# Sequence variants of a minibinder against the ferric uptake regulation protein

The target was the ferric uptake regulation protein.

Target sequence: MLEVSKVGHEWFWERLDQYLAKSQLKHSKQRNFIIEEFLSMKTHVSAEELYSQLKSKDHNPGLATVYRTLNLLKDAALVDQKQFSDGKSVFEVMEPGAHHDHLICLICHKVIEFENEEIERLQEQVAKKYSFKLTKHSLELFGHCSDCQKAS

Starting binder sequence: SEKEMIARKALVEIVKLYYKYLGQGNYYEARRRTAESKELKEVQKKYGMEDDDFDELLNEVDDKYQEYKKKYGDKADEMFLDFLKDYVKNN

Predicted complex (target, then binder):
């Protein structure tokens, strides 16, 4: 039960171990618990959502602890943060080889993940033209979702 | 104890960061900016504090603010700014 979150995320914990060792930091039981919960949740999670989930399971790290944990993961390049103009932020695991192509609504902040073979093909063509070996990419398309267009 | 004295000194420096940022915005923005700041990392390193002990200092600040939010509602940020100012002055 307690080890379920580590199955399928061994790469994440291995990279975290390397980062902590390089930074002369130690593991923390509280931090590890927060991370396990984060890895079990959906792909785009705010610190407040993670905090609420931890409290619902009878765990009481403070919200500052949750923020510091997520920021540590960001500094380790294990998590990506998207910050909106109203100050809200969401966090996502940076899985190796994963596509991070997003449609983002500027009004409601809805994030739609997508993958399109034609876009990927064109990206490879551009890389070939400039003699680049691609290792990753990120594409963000900003606009107004259909719901927000109707509410105009 | 020596551990408690170290924690108290670190807390004063943490409060200085919160005071700086709260004066520039609201409490939740100040908490985020403090948590992301290079200065906070330097405070922890300066006092050699382990993560769990250091996080508890940050949670004390948040707990204190929640007391102010409960007591003062919409005026909590203003009242908490005064509290932080007095804390820095007296320590």

All structures and binding effects described here were computed, and none was measured.

## 1. K41→S + Q44→H + D55→N

K41→S + Q44→H + D55→N was a predicted loss for binding. In the starting binder, K41 and Q44 on helix 3 formed a salt bridge with target D75 and a hydrogen bond with target R68, respectively. D55 on helix 4 paired with target R68 and lay against target T65. The candidate could not be placed reliably on the target, and no single change could be blamed.

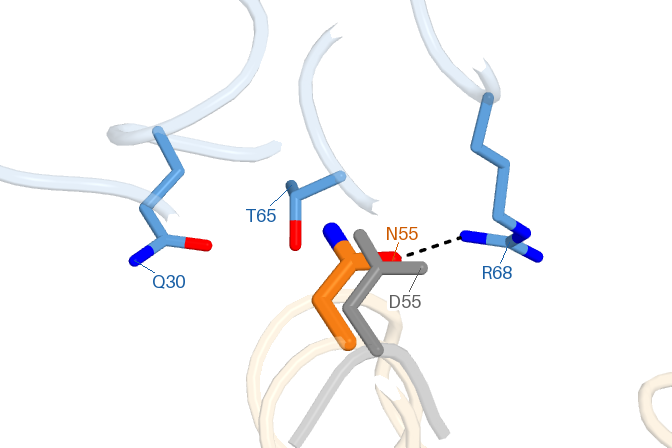
D55→N, with the old side chain in gray, the new one in orange, and target Q30, T65 and R68 in blue. Throughout, dashed lines are the polar contacts of just the one model drawn; the text follows the consensus of the predictions, so the two can differ.

## 2. Y28→N

Of the parent sequence and the Y28→N variant, the better predicted binder was the variant, by a wide margin. Neither side chain at this helix 2 position held a steady target contact, so direct interactions did not explain the gain. Elsewhere, binder A35 and L58 settled onto target A64, while L58 left target R68 and binder N59 loosened from target G62 and T65. Y28→N was carried forward.

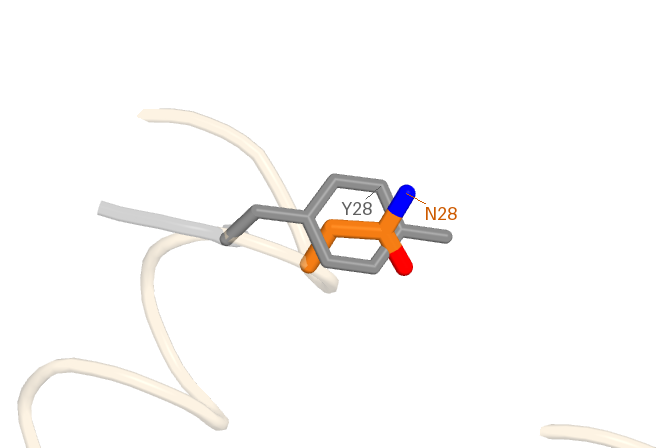
Y28→N, with no target residue near enough to be drawn.

## 3. A35→W + Q44→E + D51→Y

A35→W + Q44→E + D51→Y was predicted to bind more loosely than the parent sequence. W35 extended the alanine's contact with target A64 to L63 and Y67, and E44 turned a hydrogen bond with target R68 into a salt bridge. However, Y51 merely rested on target R68, where D51 had bridged both target R31 and R68. Losing that charge may have outweighed the new contacts, although the changes were not separated.

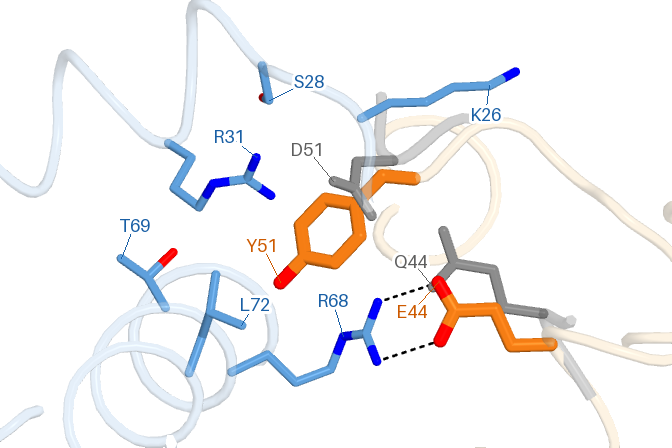
D51→Y and Q44→E, with target residues including S28, R31 and R68.

## 4. L58→S

With L58→S on the binder, computed affinity fell far below that of the parent sequence. The helix 4 leucine had packed against target A64, whereas serine only grazed A64 and R68. Binder A35 also lost its contact with A64, suggesting that a small polar side chain could not sustain this hydrophobic patch.

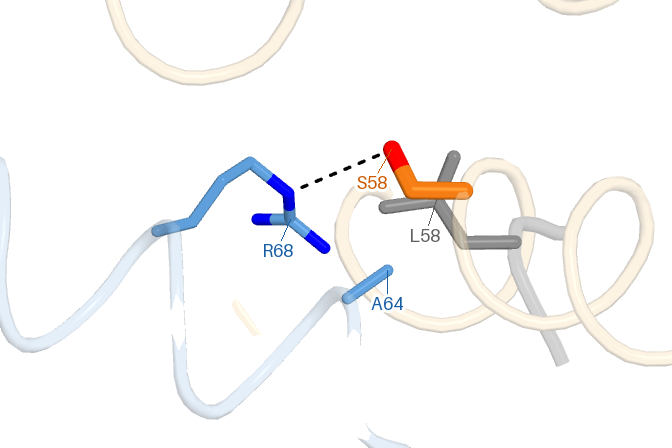
L58→S beside target A64 and R68.

## 5. A35→Q

The A35→Q change severely hurt modelled binding. Alanine on helix 2 had sat against target A64, but glutamine made only glancing contacts with target A64, Y67, R68 and N71. Binder R31 also left target L63 and A64. A longer, polar side chain probably fitted poorly where a methyl group had allowed close approach.

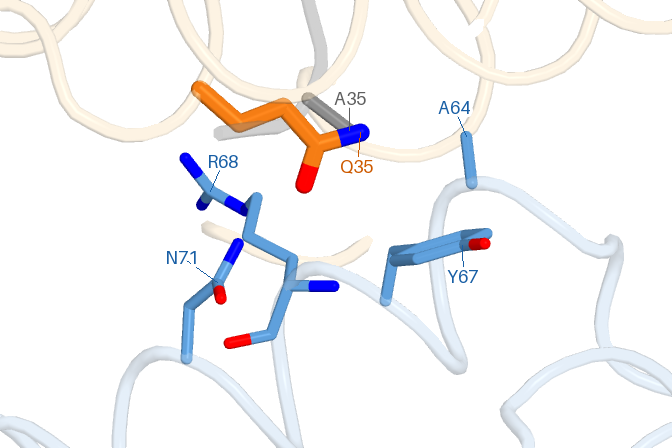
A35→Q with target A64, Y67, R68 and N71.

## 6. D52→Y

In the D52→Y variant, predicted recognition of the target was much poorer than in the parent sequence. The helix 4 aspartate had hydrogen-bonded to target S28, whereas tyrosine only brushed target Q30. Binder R31 and A35 both lost contact with target A64, so the bulky ring may have disturbed the wider fit.

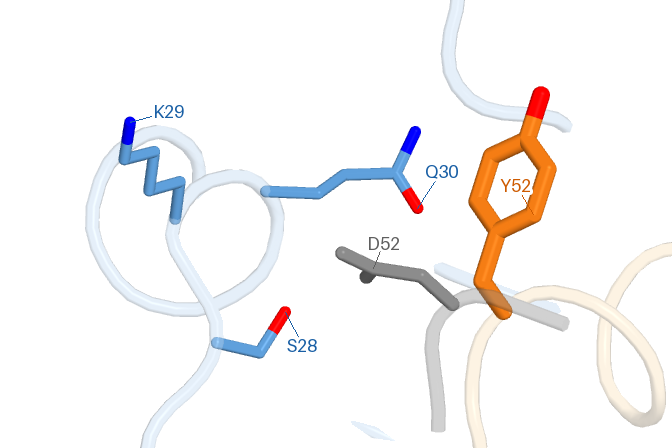
D52→Y near target S28, K29 and Q30.

## 7. E36→H

E36→H was a loss for computed binding. Glutamate on helix 2 had scarcely reached target Y67, N71 and Q81, while histidine packed against Y67 and N71 and hydrogen-bonded to the latter. These added contacts did not account for the poorer result.

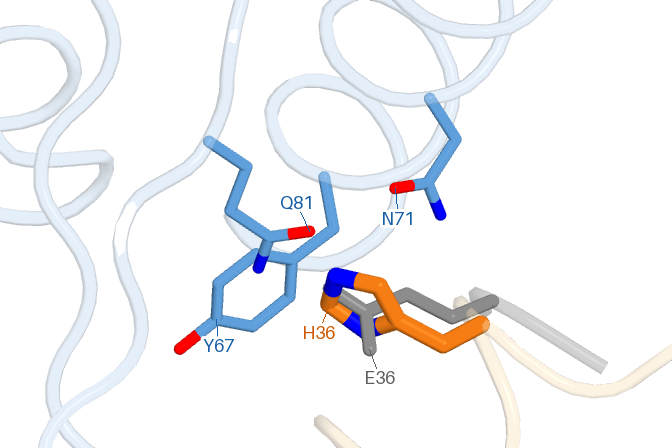
E36→H with target Y67, N71 and Q81.

## 8. E36→M

Between the parent sequence and the E36→M variant, neither was clearly the better predicted binder. Methionine replaced the glutamate's marginal contacts with no lasting ones, and the binder shifted on the target. Binder R33 took over from R32 against target Y67, and binder R31 left target L63 and A64. The change was not kept.

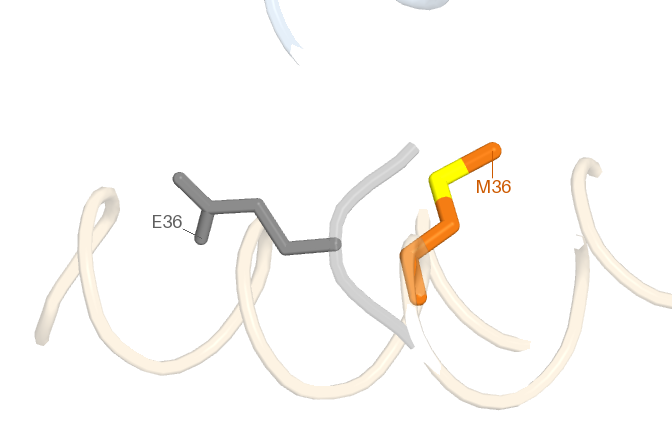
E36→M, with the old binder laid onto the new pose and no target residue close enough to draw.

## 9. D52→L

D52→L was expected to bind far more loosely than the parent sequence. Leucine could not supply the aspartate's hydrogen bond to target S28, and no dependable model of the complex emerged. Together with D52→Y, this suggested that large hydrophobic side chains were ill suited to this polar part of the target.

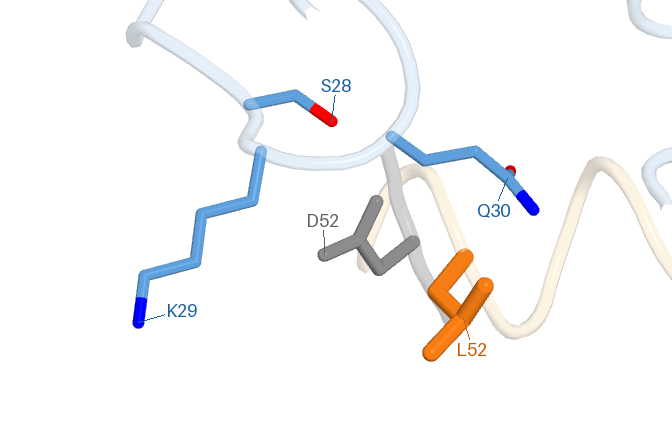
D52→L near target S28, K29 and Q30.

## 10. Q44→K + E50→D + D51→E

With Q44→K + E50→D + D51→E, predicted affinity decreased sharply. In the parent sequence, Q44 hydrogen-bonded to target R68, loop residue E50 paired with target K26, and D51 bridged target R31 and R68. The candidate's position on the target was uncertain. Repulsion between the new lysine and target R68 was a plausible cause, but was not tested alone.

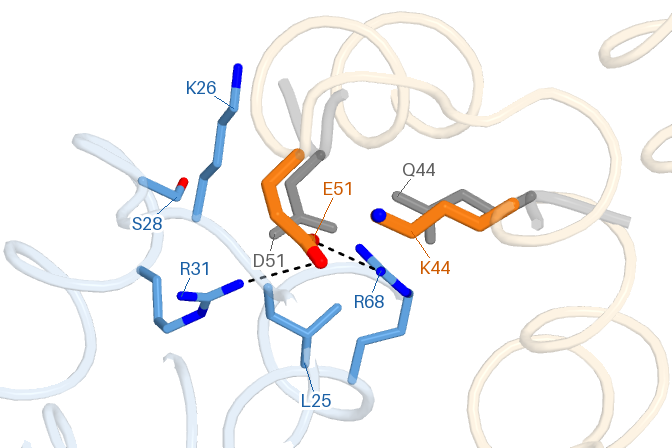
D51→E and Q44→K, with target residues including K26, R31 and R68.

## 11. N59→H

The N59→H change left modelled binding essentially unaltered. Asparagine on helix 4 had lightly touched target G62 and T65, whereas histidine lay against G62 and hydrogen-bonded to its backbone. Closer contact with this target loop brought no evident benefit, and the parent sequence was retained.

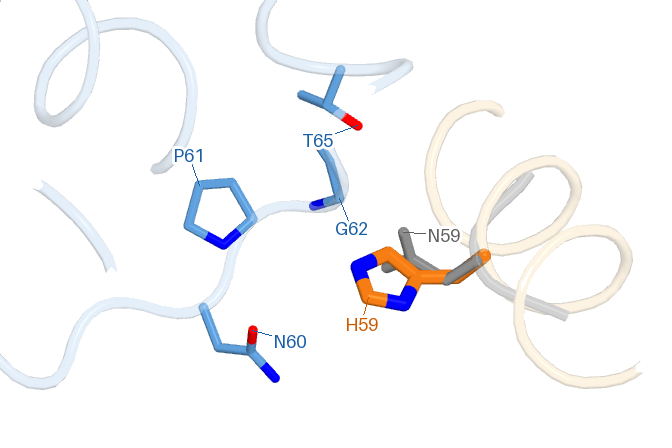
N59→H with target N60, P61, G62 and T65.

## 12. F54→D

In the F54→D variant, computed recognition of the target was far poorer. The phenylalanine on helix 4 had packed against target R68, and with aspartate no reliable binding arrangement was found. Although a carboxylate can pair with arginine, this position appeared to need the ring's broad nonpolar surface, which may also have supported the binder's fold.

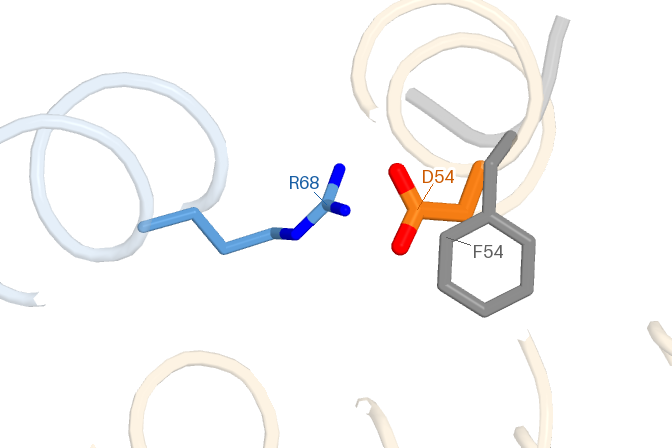
F54→D beside target R68, with the variant laid onto the earlier design's pose.

## 13. R31→A + D51→E + D55→N

R31→A + D51→E + D55→N was a predicted gain for binding. Binder A31 on helix 2 kept the arginine's packing against target L63 and A64. E51 preserved the salt bridges to target R31 and R68 and also reached target S28. N55 still lay against target T65 but no longer hydrogen-bonded to it, and held target R68 by a hydrogen bond in place of a salt bridge.

Elsewhere, binder N28, D52 and N59 gained contacts with target L63, K29 and Q30, respectively, while binder K41 and E50 lost their salt bridges. Removing an arginine opposite a basic surface may have helped, but no change was isolated, and the other two had each appeared in an unfavorable combination. All three were carried forward.

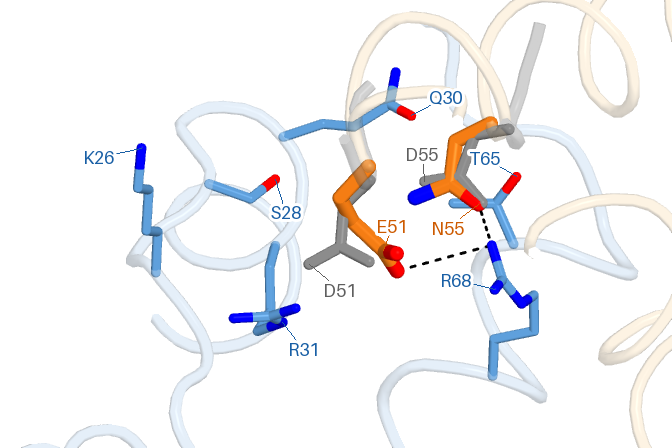
D51→E and D55→N, with target residues including S28, R31, T65 and R68.

## 14. L40→V + D52→H + N59→D

Of the new parent sequence and the L40→V + D52→H + N59→D variant, neither was predicted to bind appreciably better. V40 on helix 3, like leucine, only skimmed target R68. H52 gave up the aspartate's hydrogen bonds to target S28 and the K29 backbone. D59 kept the asparagine's contacts with target Q30, P61, G62 and T65, but not N60. Binder D52 was therefore replaceable in this combination, though the changes were not adopted.

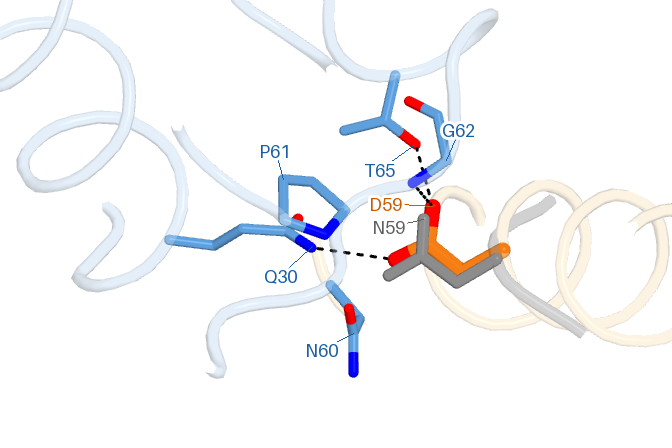
N59→D with target Q30, N60, P61, G62 and T65.

## 15. N55→S

With N55→S on the binder, expected affinity roughly matched that of the parent sequence. Serine exchanged the packing against target T65 and the hydrogen bond to target R68 for faint contacts. New contacts from binder E56 to target N60 and binder L58 to target R68 may have compensated. N55 was retained.

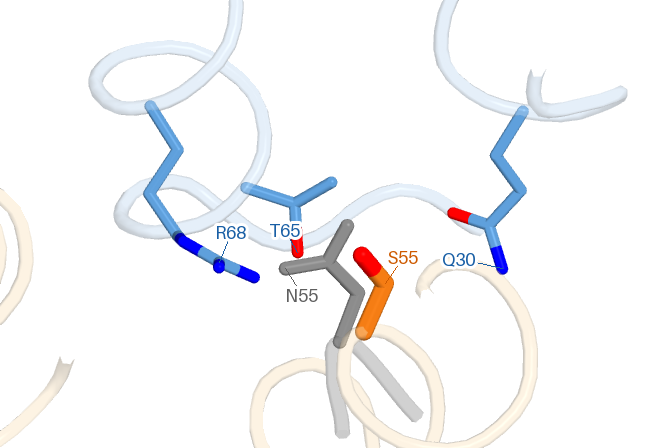
N55→S near target Q30, T65 and R68.

## 16. Y18→K + E51→F + D52→Y

Y18→K + E51→F + D52→Y greatly harmed predicted binding, and the complex could not be modelled with confidence. Y18 on helix 1 had hardly touched target A64, whereas E51 and D52 had engaged target S28, K29, R31 and R68. Replacing both acids with aromatic rings was the likelier cause, in line with candidates 3 and 6, although Y18→K may have contributed.

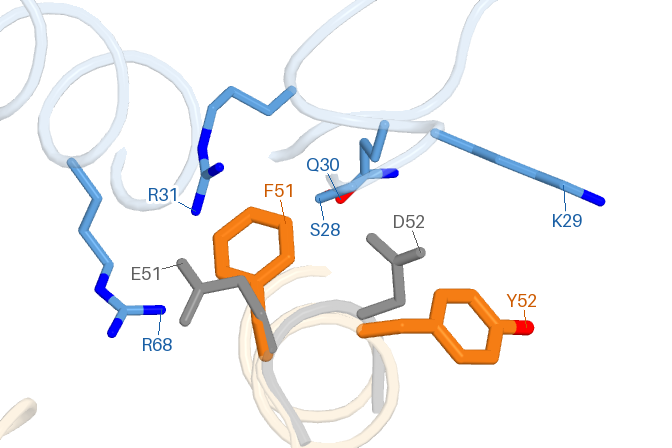
D52→Y and E51→F with target S28, K29, Q30, R31 and R68, the variant laid onto the earlier design's pose.

## 17. E36→D

In the E36→D variant, predicted recognition of the target was about equal to that of the parent sequence. The shorter acid hydrogen-bonded to target N71, which glutamate had only grazed. As with histidine here, a bond to N71 brought no advantage, and the change was not kept.

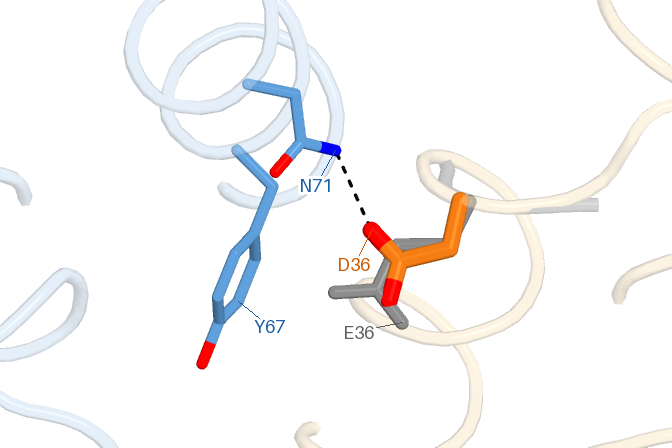
E36→D beside target Y67 and N71.

## Final design and the target's preferences

The best design was candidate 13, which carried Y28→N + R31→A + D51→E + D55→N. Its interface was modelled with confidence, and it was predicted to bind far better than the starting sequence.

Final binder sequence: SEKEMIARKALVEIVKLYYKYLGQGNYNEAARRTAESKELKEVQKKYGMEEDDFNELLNEVDDKYQEYKKKYGDKADEMFLDFLKDYVKNN

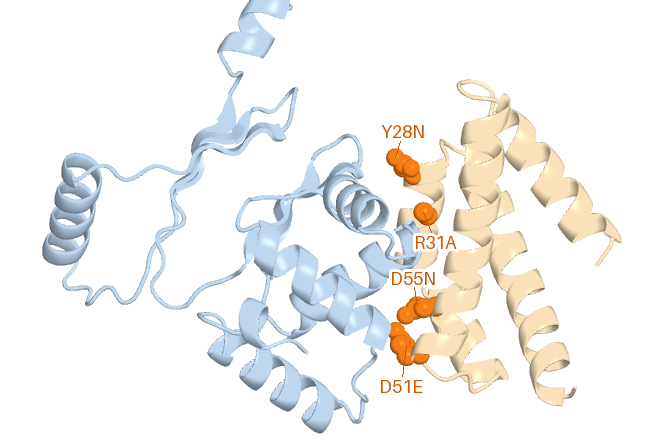
The whole final complex, with the target in pale blue, the binder in pale orange and side chains that differ from the start as orange spheres.

The predictions favored close packing over target L63, A64 and Y67, supplied by binder N28, A31, R32 and A35 on helix 2 and L58 on helix 4. Single changes supported asparagine over tyrosine at binder position 28, a small nonpolar residue at 35 and a hydrophobic one at 58.

Around this patch they favored acidic and polar partners for a largely basic surface. Binder E51 bridged target R31 and R68, while binder Q44 and N55 hydrogen-bonded to R68 and the ring of F54 lay against it. Binder D52 held target S28 and K29, and binder N59 engaged target Q30, T65 and the N60–G62 loop. Binder D62, D63 and Q66 together contacted target Y51 and K55 but were never varied.

Binder positions 55 and 59 tolerated other polar residues, and added contacts at 36 did not help. The predictions disfavored glutamine at 35, histidine at 36, leucine or tyrosine at 52, aspartate at 54 and serine at 58. Aromatic residues at 51 and replacements of Q44 also fared poorly, though only combinations tested them.